Side-chain swaps in a minibinder against a DUF1801 domain-containing protein

The target was a DUF1801 domain-containing protein from a Chloroflexota bacterium.

Target sequence: MSDPVGEAVGDLAVELAEAIEGVASSLDPRPSRGSSDGATVWSIGGSPIASLFAASASFRVGPEIGAAARNTPDAAASPLGRDWVAFSPPRLDGHALDRLVAWFGAAYRRAR

Starting binder sequence: NSFLSLSALKQLLPRFKKQAEKNRKKLEKTPKGGKNRKKRKRIKKALRNFEASVRQIEAQIKKKQ

The predicted pose of the binder on its target:
């Protein structure tokens, strides 16, 4: 159905990208942002630390945090590797935002 | 090779299909009516987002095959 009155408001992928970039913009040095095959990739010194494709975010938190994070709601092993956690919440509520901030922060500190 | 490999995409696809189906079933189980209006809206939004992600993943898989 094409319904101009009922059109979707806000895309979760867009919300996730804005939240990640919001955190990135508060960091010094600021992670660089680029794209690869439709994925948005945040990097420090050319080394990827976070990615977003569709509504699937991933953070390069290291194997210890990665293993622990897999038991967290909406988190799972990342296809990018054992040192990444994949995060796909159904909506970006306060708890999801807290996890996003914590994992991006961990990935950032690890890569600096 | 690309950052998000064909193998990685094929691992993501069933996760997103499962989430879409979960939300589709949740919507079917949530009665229509004023008291459930906000809940149904939230579920519909989640469903649309997961379905959009499925389409994006499928398109990228086709592009890489």
């Amino acid at each position: 159905m094409s319904d101009p009155v009922g059109e979707a408001v806000g895309d979760l992928a867009v919300e996730l990208a804005e939240a990640i970039e919001g955190v990135a913009s508060s960091l010094d040095p600021r992670p660089s942002r680029g794209s690869s095959d439709g994925a948005t990739v945040w990097s420090i010194g050319g080394s990827p630390i976070a990615s977003l494709f569709a509504a699937s975010a991933s953070f390069r938190v290291g194997p210890e945090i990665g293993a622990a994070a897999r038991n967290t709601p909406d988190a799972a092993a990342s296809p990018l590797g054992r040192d990444w956690v994949a995060f796909s919440p159904p909506r970006l509520d306060g708890h999801a935002l807290d996890r996003l901030v914590a994992w991006f922060g961990a990935a950032y500190r690890r890569a600096r | 090779n690309s950052f998000l490999s064909l193998s990685a995409l094929k691992q993501l696809l069933p996760r997103f299909k499962k989430q879409a189906e979960k939300n589709r079933k949740k919507l079917e189980k949530t009665p229509k009516g004023g008291k459930n209006r906000k809940k149904r809206k939230r579920i519909k939004k989640a469903l649309r987002n997961f379905e959009a992600s499925v389409r994006q993943i499928e398109a990228q898989i086709k592009k890489k095959q």

All structures and binding outcomes described here were computed, not measured.

The first mutant carried L12H and was predicted to have far lower affinity than the template, meaning the best design so far, here the starting binder. In helix 1 of the binder, L12 had rested against target P79. The mutant could not be placed reliably on the target, so its contacts were unknown, but polar histidine was probably a poor partner for the nonpolar proline ring.

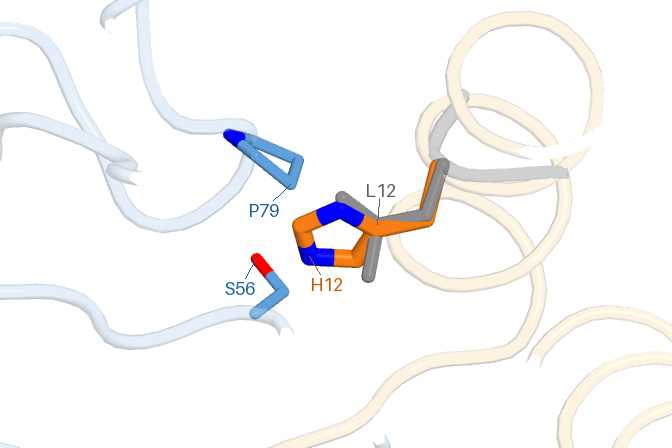
Binder swap L12H near target S56 and P79, with the old side chain in gray, the new one in orange and target residues in blue. Here and below, any dashes link polar atoms that lie close in one sampled model; a bond that most other predictions lack is treated as absent in the text.

Incorporating R42F and S53A in helix 2 was predicted to reduce affinity sharply. Binder F42 kept the contact with target R91 and removed a close pairing of positive charges. Binder A53 touched target A54 but lacked the hydroxyl with which serine had hydrogen-bonded to the backbone of target A55. Losing that bond may have outweighed any relief of repulsion, although neither swap was tested alone.

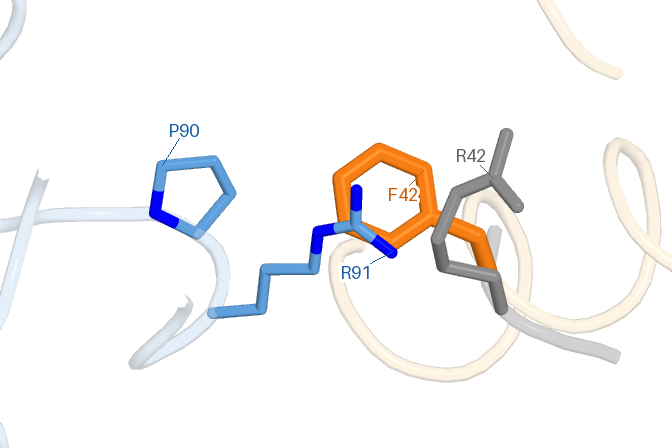
Binder swap R42F beside target P90 and R91.

The P14A mutant was judged an improved binder in the modelling and became the template. Neither proline nor alanine at this helix 1 position made a lasting target contact, and a salt bridge from binder K45 to target E15 disappeared, so the contacts did not explain the gain. Alanine may have steadied the helix by restoring the backbone NH that proline lacks.

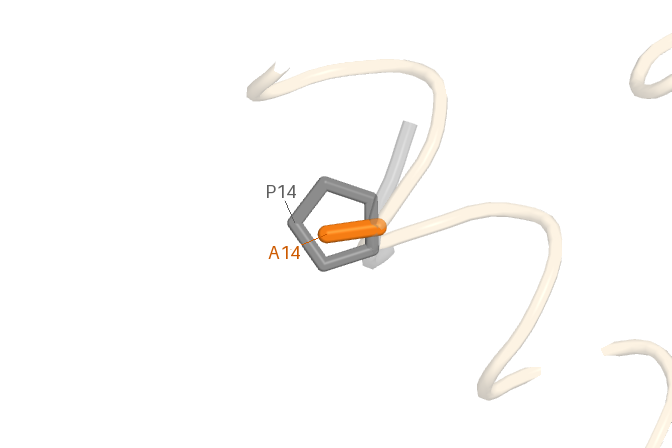
Binder swap P14A, with no target residue near enough to be drawn.

A mutant combining L12H and R15Q was predicted to associate far less readily than the template. Binder L12 had covered target P79, while binder R15 had hydrogen-bonded to the backbone of target A77. No dependable bound arrangement emerged. Because L12H had been damaging alone, the result said little about R15Q.

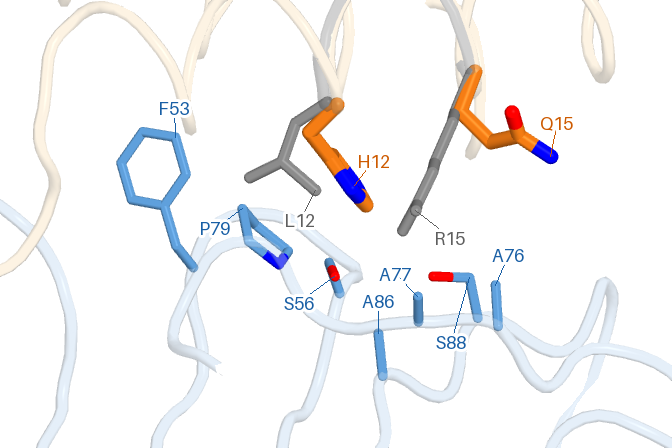
Binder swaps L12H and R15Q laid onto the earlier design's pose, with nearby target residues including F53, A77 and P79.

L12H alone, now on the template containing A14, was classed as strongly affinity-lowering in the predictions. The contact between binder L12 and target P79 again gave way to an uncertain binding mode. Whatever alanine had contributed to helix 1, it did not compensate for histidine at this site.

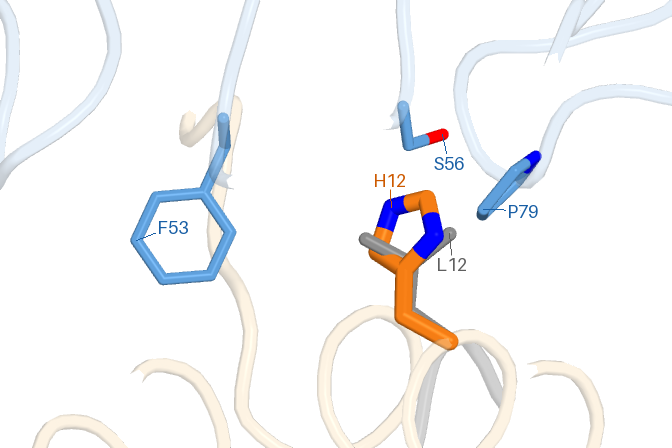
Binder swap L12H among target F53, S56 and P79.

Introducing L12H together with R42K was expected to cut affinity severely. Binder L12 had lain against target P79 and binder R42 against target R91, but neither replacement could be located with confidence. Lysine kept the positive charge at position 42, and the histidine was probably enough to account for the decline.

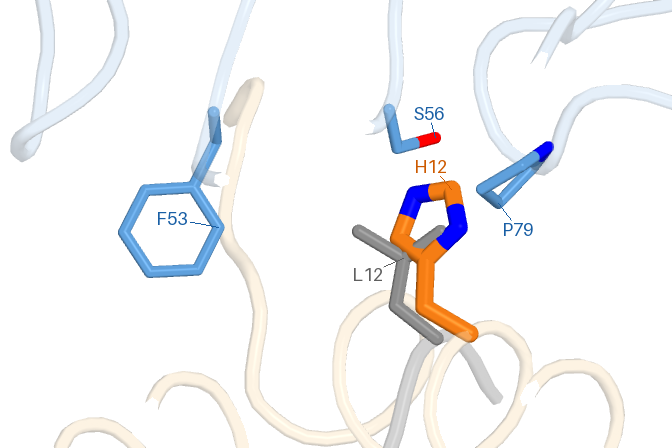
The L12H swap of the double mutant, with target F53, S56 and P79.

For the mutant with A8S and Q56S, the computed verdict was a greatly impaired binder. Binder A8 had contacted target P79, and binder Q56 had reached across target F53 and A54; the mutant had no trustworthy placement. Serine added polarity at the first site and shortened the side chain at the second, and either change could have disturbed the packing.

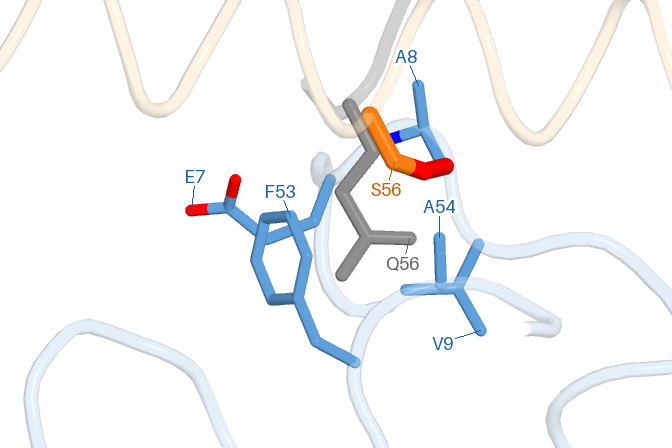
Binder swap Q56S near target E7, A8, V9, F53 and A54.

The mutant bearing Q11E, L12K and Q60A was modelled as binding much less readily than the template. Binder E11 leaned on target P79, which glutamine had only grazed, but binder K12 left that proline and hydrogen-bonded to target S56. Binder A60 stayed against target F53 without glutamine's bond to the backbone of target D37. New contacts elsewhere, including binder F3 with target W84, came with loss of the bond from binder S53 to target A55. A charge at the formerly hydrophobic position 12 was a plausible cause, though it was not isolated.

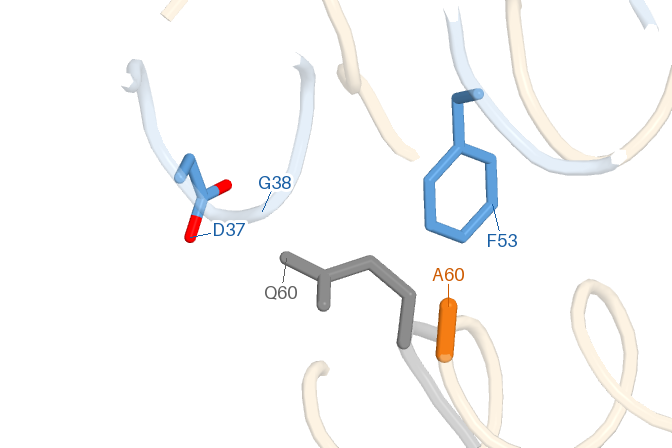
Binder swap Q60A beside target D37, G38 and F53.

The combination of Q11M, Q19K and Q60A was predicted to be affinity-enhancing, and all three swaps entered the template. Binder M11 laid a nonpolar side chain on target P79. Binder K19 contacted target S88 and hydrogen-bonded to its backbone, where Q19 had lacked a consistent partner. Binder A60 remained on target F53, although hydrogen bonds from binder positions 2 and 60 to target D37 were lost. Credit could not be divided, but Q60A was evidently compatible with a better design.

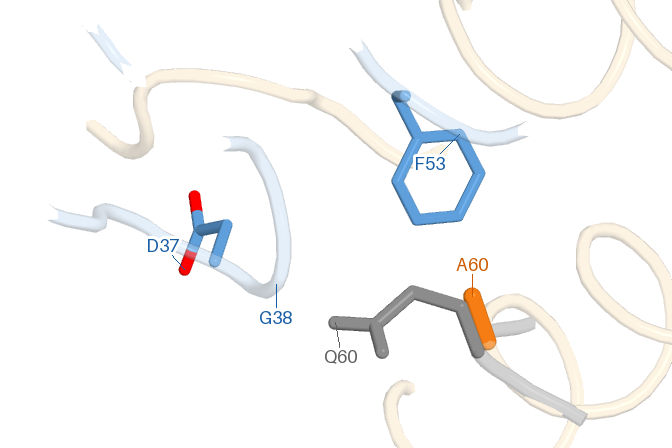
The Q60A swap of this triple mutant, with target D37, G38 and F53.

Incorporating A60Y was predicted to weaken binding greatly. The tyrosine kept the contact with target F53, spread onto target D37 and G38, and hydrogen-bonded to the D37 backbone. Meanwhile, the backbone of binder L4 lost its own bond to D37. The bulky ring may have competed with the binder's N-terminal loop for this stretch of the target, making its added contacts a poor trade.

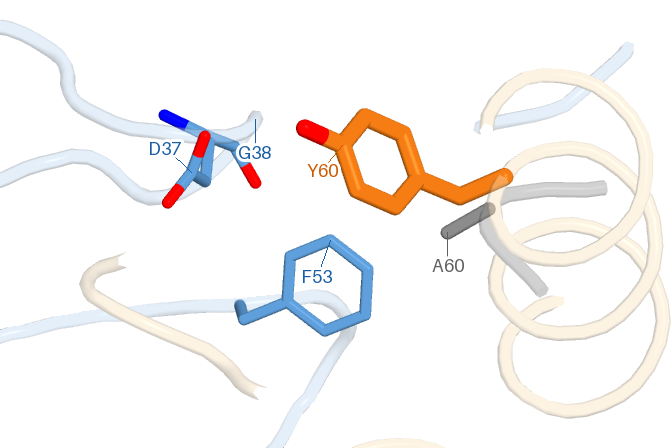
Binder swap A60Y next to target D37, G38 and F53.

The mutant with K45R and I57A was computed to be a stronger binder and became the template. Binder K45 had only brushed target E15, whereas R45 formed salt bridges with target D11 and E15, as suits arginine's broad, charged guanidinium group. Binder A57 still met target F53, and binder L12 and F16 now reached that ring too. The smaller residue may have let helix 1 settle closer, but the two swaps were not separated.

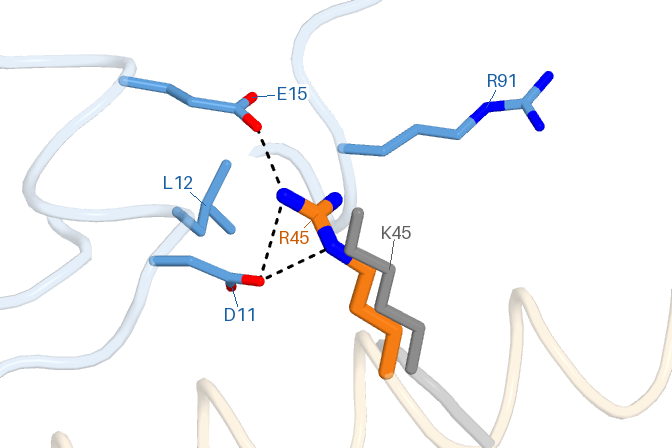
Binder swap K45R with target D11, L12, E15 and R91.

With the reversion K19Q, the binder was expected to associate about as readily as the template, which kept K19. Glutamine preserved the hydrogen bond to the backbone of target S88 and also bonded to its side chain, while binder R15 lost its bond to target A77. A neutral hydrogen-bond donor therefore seemed sufficient at position 19.

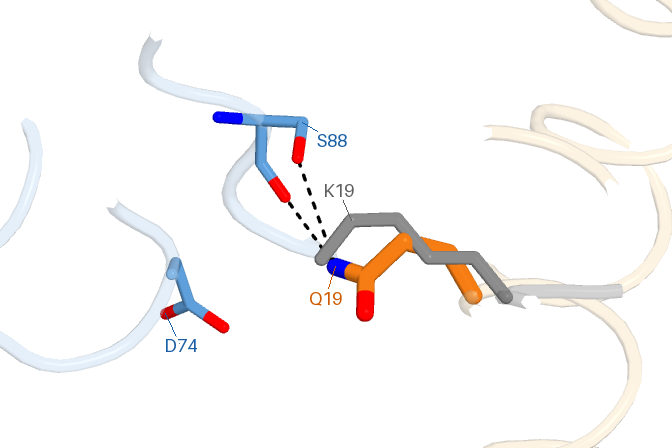
Binder swap K19Q near target D74 and S88.

The mutant carrying L12F, R42Q and A57G was predicted to be roughly affinity-preserving and was not adopted. Binder F12 retained target F53 and P79 and added target S56. Binder Q42 hydrogen-bonded to target R91 in place of the like-charge pairing, while binder G57 nearly lost touch with target F53. Gains and losses may have cancelled. The tolerance of phenylalanine suggested that histidine had been disfavored for its polarity more than its ring shape.

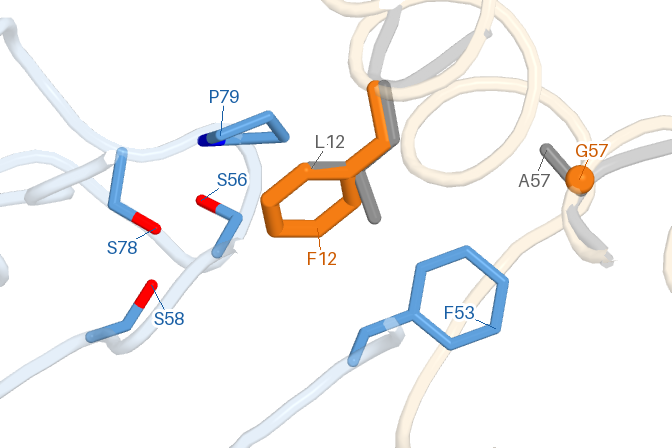
Binder swaps L12F and A57G with target F53, S56, S58, S78 and P79.

Introducing N1Q, R15Q and E51Q made little difference to predicted affinity, and the template was retained. Binder positions 1 and 51 had no persistent target partner before or after. Binder Q15 hydrogen-bonded to the backbone of target A77 as arginine had, suggesting that this contact did not require a charge.

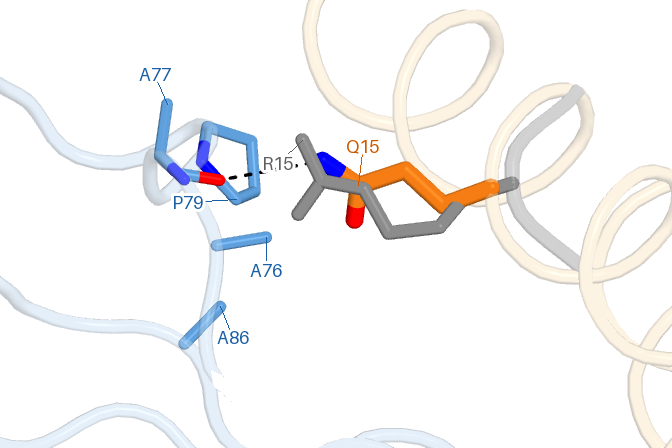
Binder swap R15Q beside target A76, A77, P79 and A86.

For R55E, the computed verdict was an essentially equivalent binder, so the swap was not kept. Binder R55 had skimmed target G6, and E55 lay just as loosely by target A8, while binder Q56 lost its bond to the backbone of that alanine. Tolerance of a charge reversal was consistent with a position on the rim of the interface.

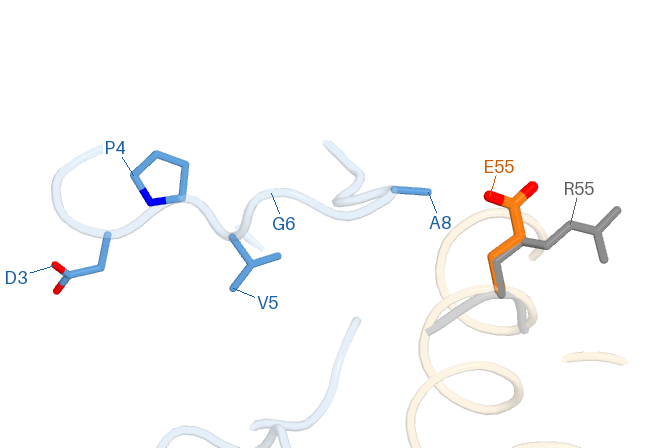
Binder swap R55E near target D3, P4, V5, G6 and A8.

The A52K mutant was predicted to bind about as readily as the template and did not replace it. Binder A52 had scarcely reached target A8 and G10, whereas K52 formed a salt bridge with target D11. However, binder R45 lost its bridge to D11, and binder N49 lost its hydrogen bonds to the same residue. The lysine apparently took over a partner that was already well served.

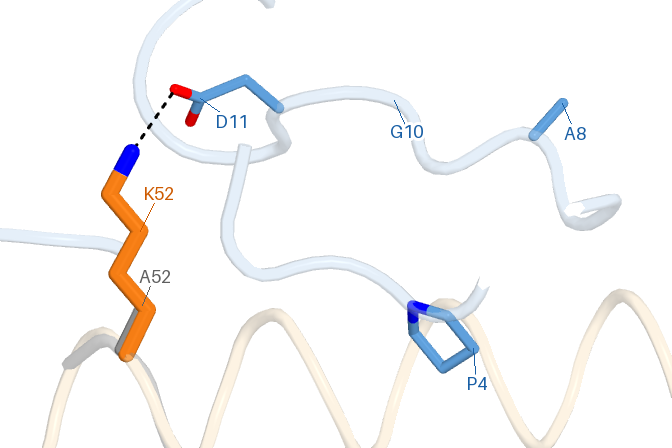
Binder swap A52K with target P4, A8, G10 and D11.

The best design overall carried Q11M, P14A, Q19K, K45R, I57A and Q60A. It was predicted to bind far better than the starting binder, and its interface was modelled with confidence.

Final binder sequence: NSFLSLSALKMLLARFKKKAEKNRKKLEKTPKGGKNRKKRKRIKRALRNFEASVRQAEAAIKKKQ

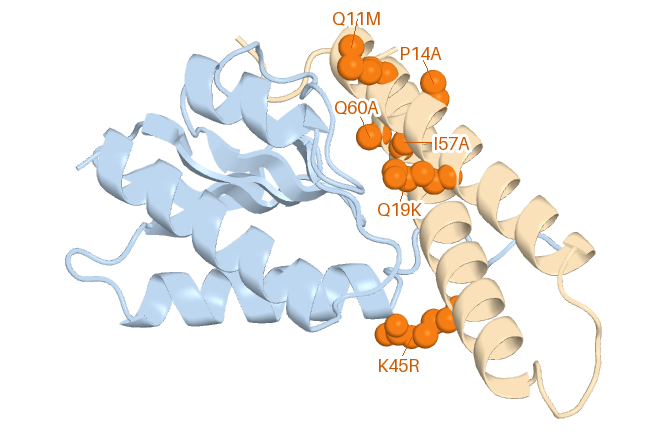
The whole final complex, with the target in pale blue, the binder in pale orange and side chains that differ from the start as orange spheres.

Taken together, the predictions favored a nonpolar binder face around target F53 and P79. Binder A8, M11 and L12 gathered on P79, while binder L4, L9, L12, F16, A57 and A60 surrounded F53. Nearby, binder F3 covered a patch including target V41, P48 and L80, and binder A46 and F50 met target P90. Binder position 12 appeared to need a hydrophobic side chain such as leucine or phenylalanine. Alanine suited positions 57 and 60, and it was preferred to proline at position 14 within helix 1.

Around this face, the favored design placed binder R45 by the acidic target residues D11 and E15, and engaged target D37 through binder K64 and the N-terminal backbone. Polar side chains at binder positions 15, 19, 49, 53 and 56 hydrogen-bonded to the target backbone, with glutamine also serving at 15 and 19. The predictions argued most directly against histidine at binder position 12 and tyrosine at 60. They also disfavored R42F with S53A, A8S with Q56S, and the combination containing L12K, although no single swap could be blamed in those cases. Adding another positive residue beside target D11 brought no predicted benefit.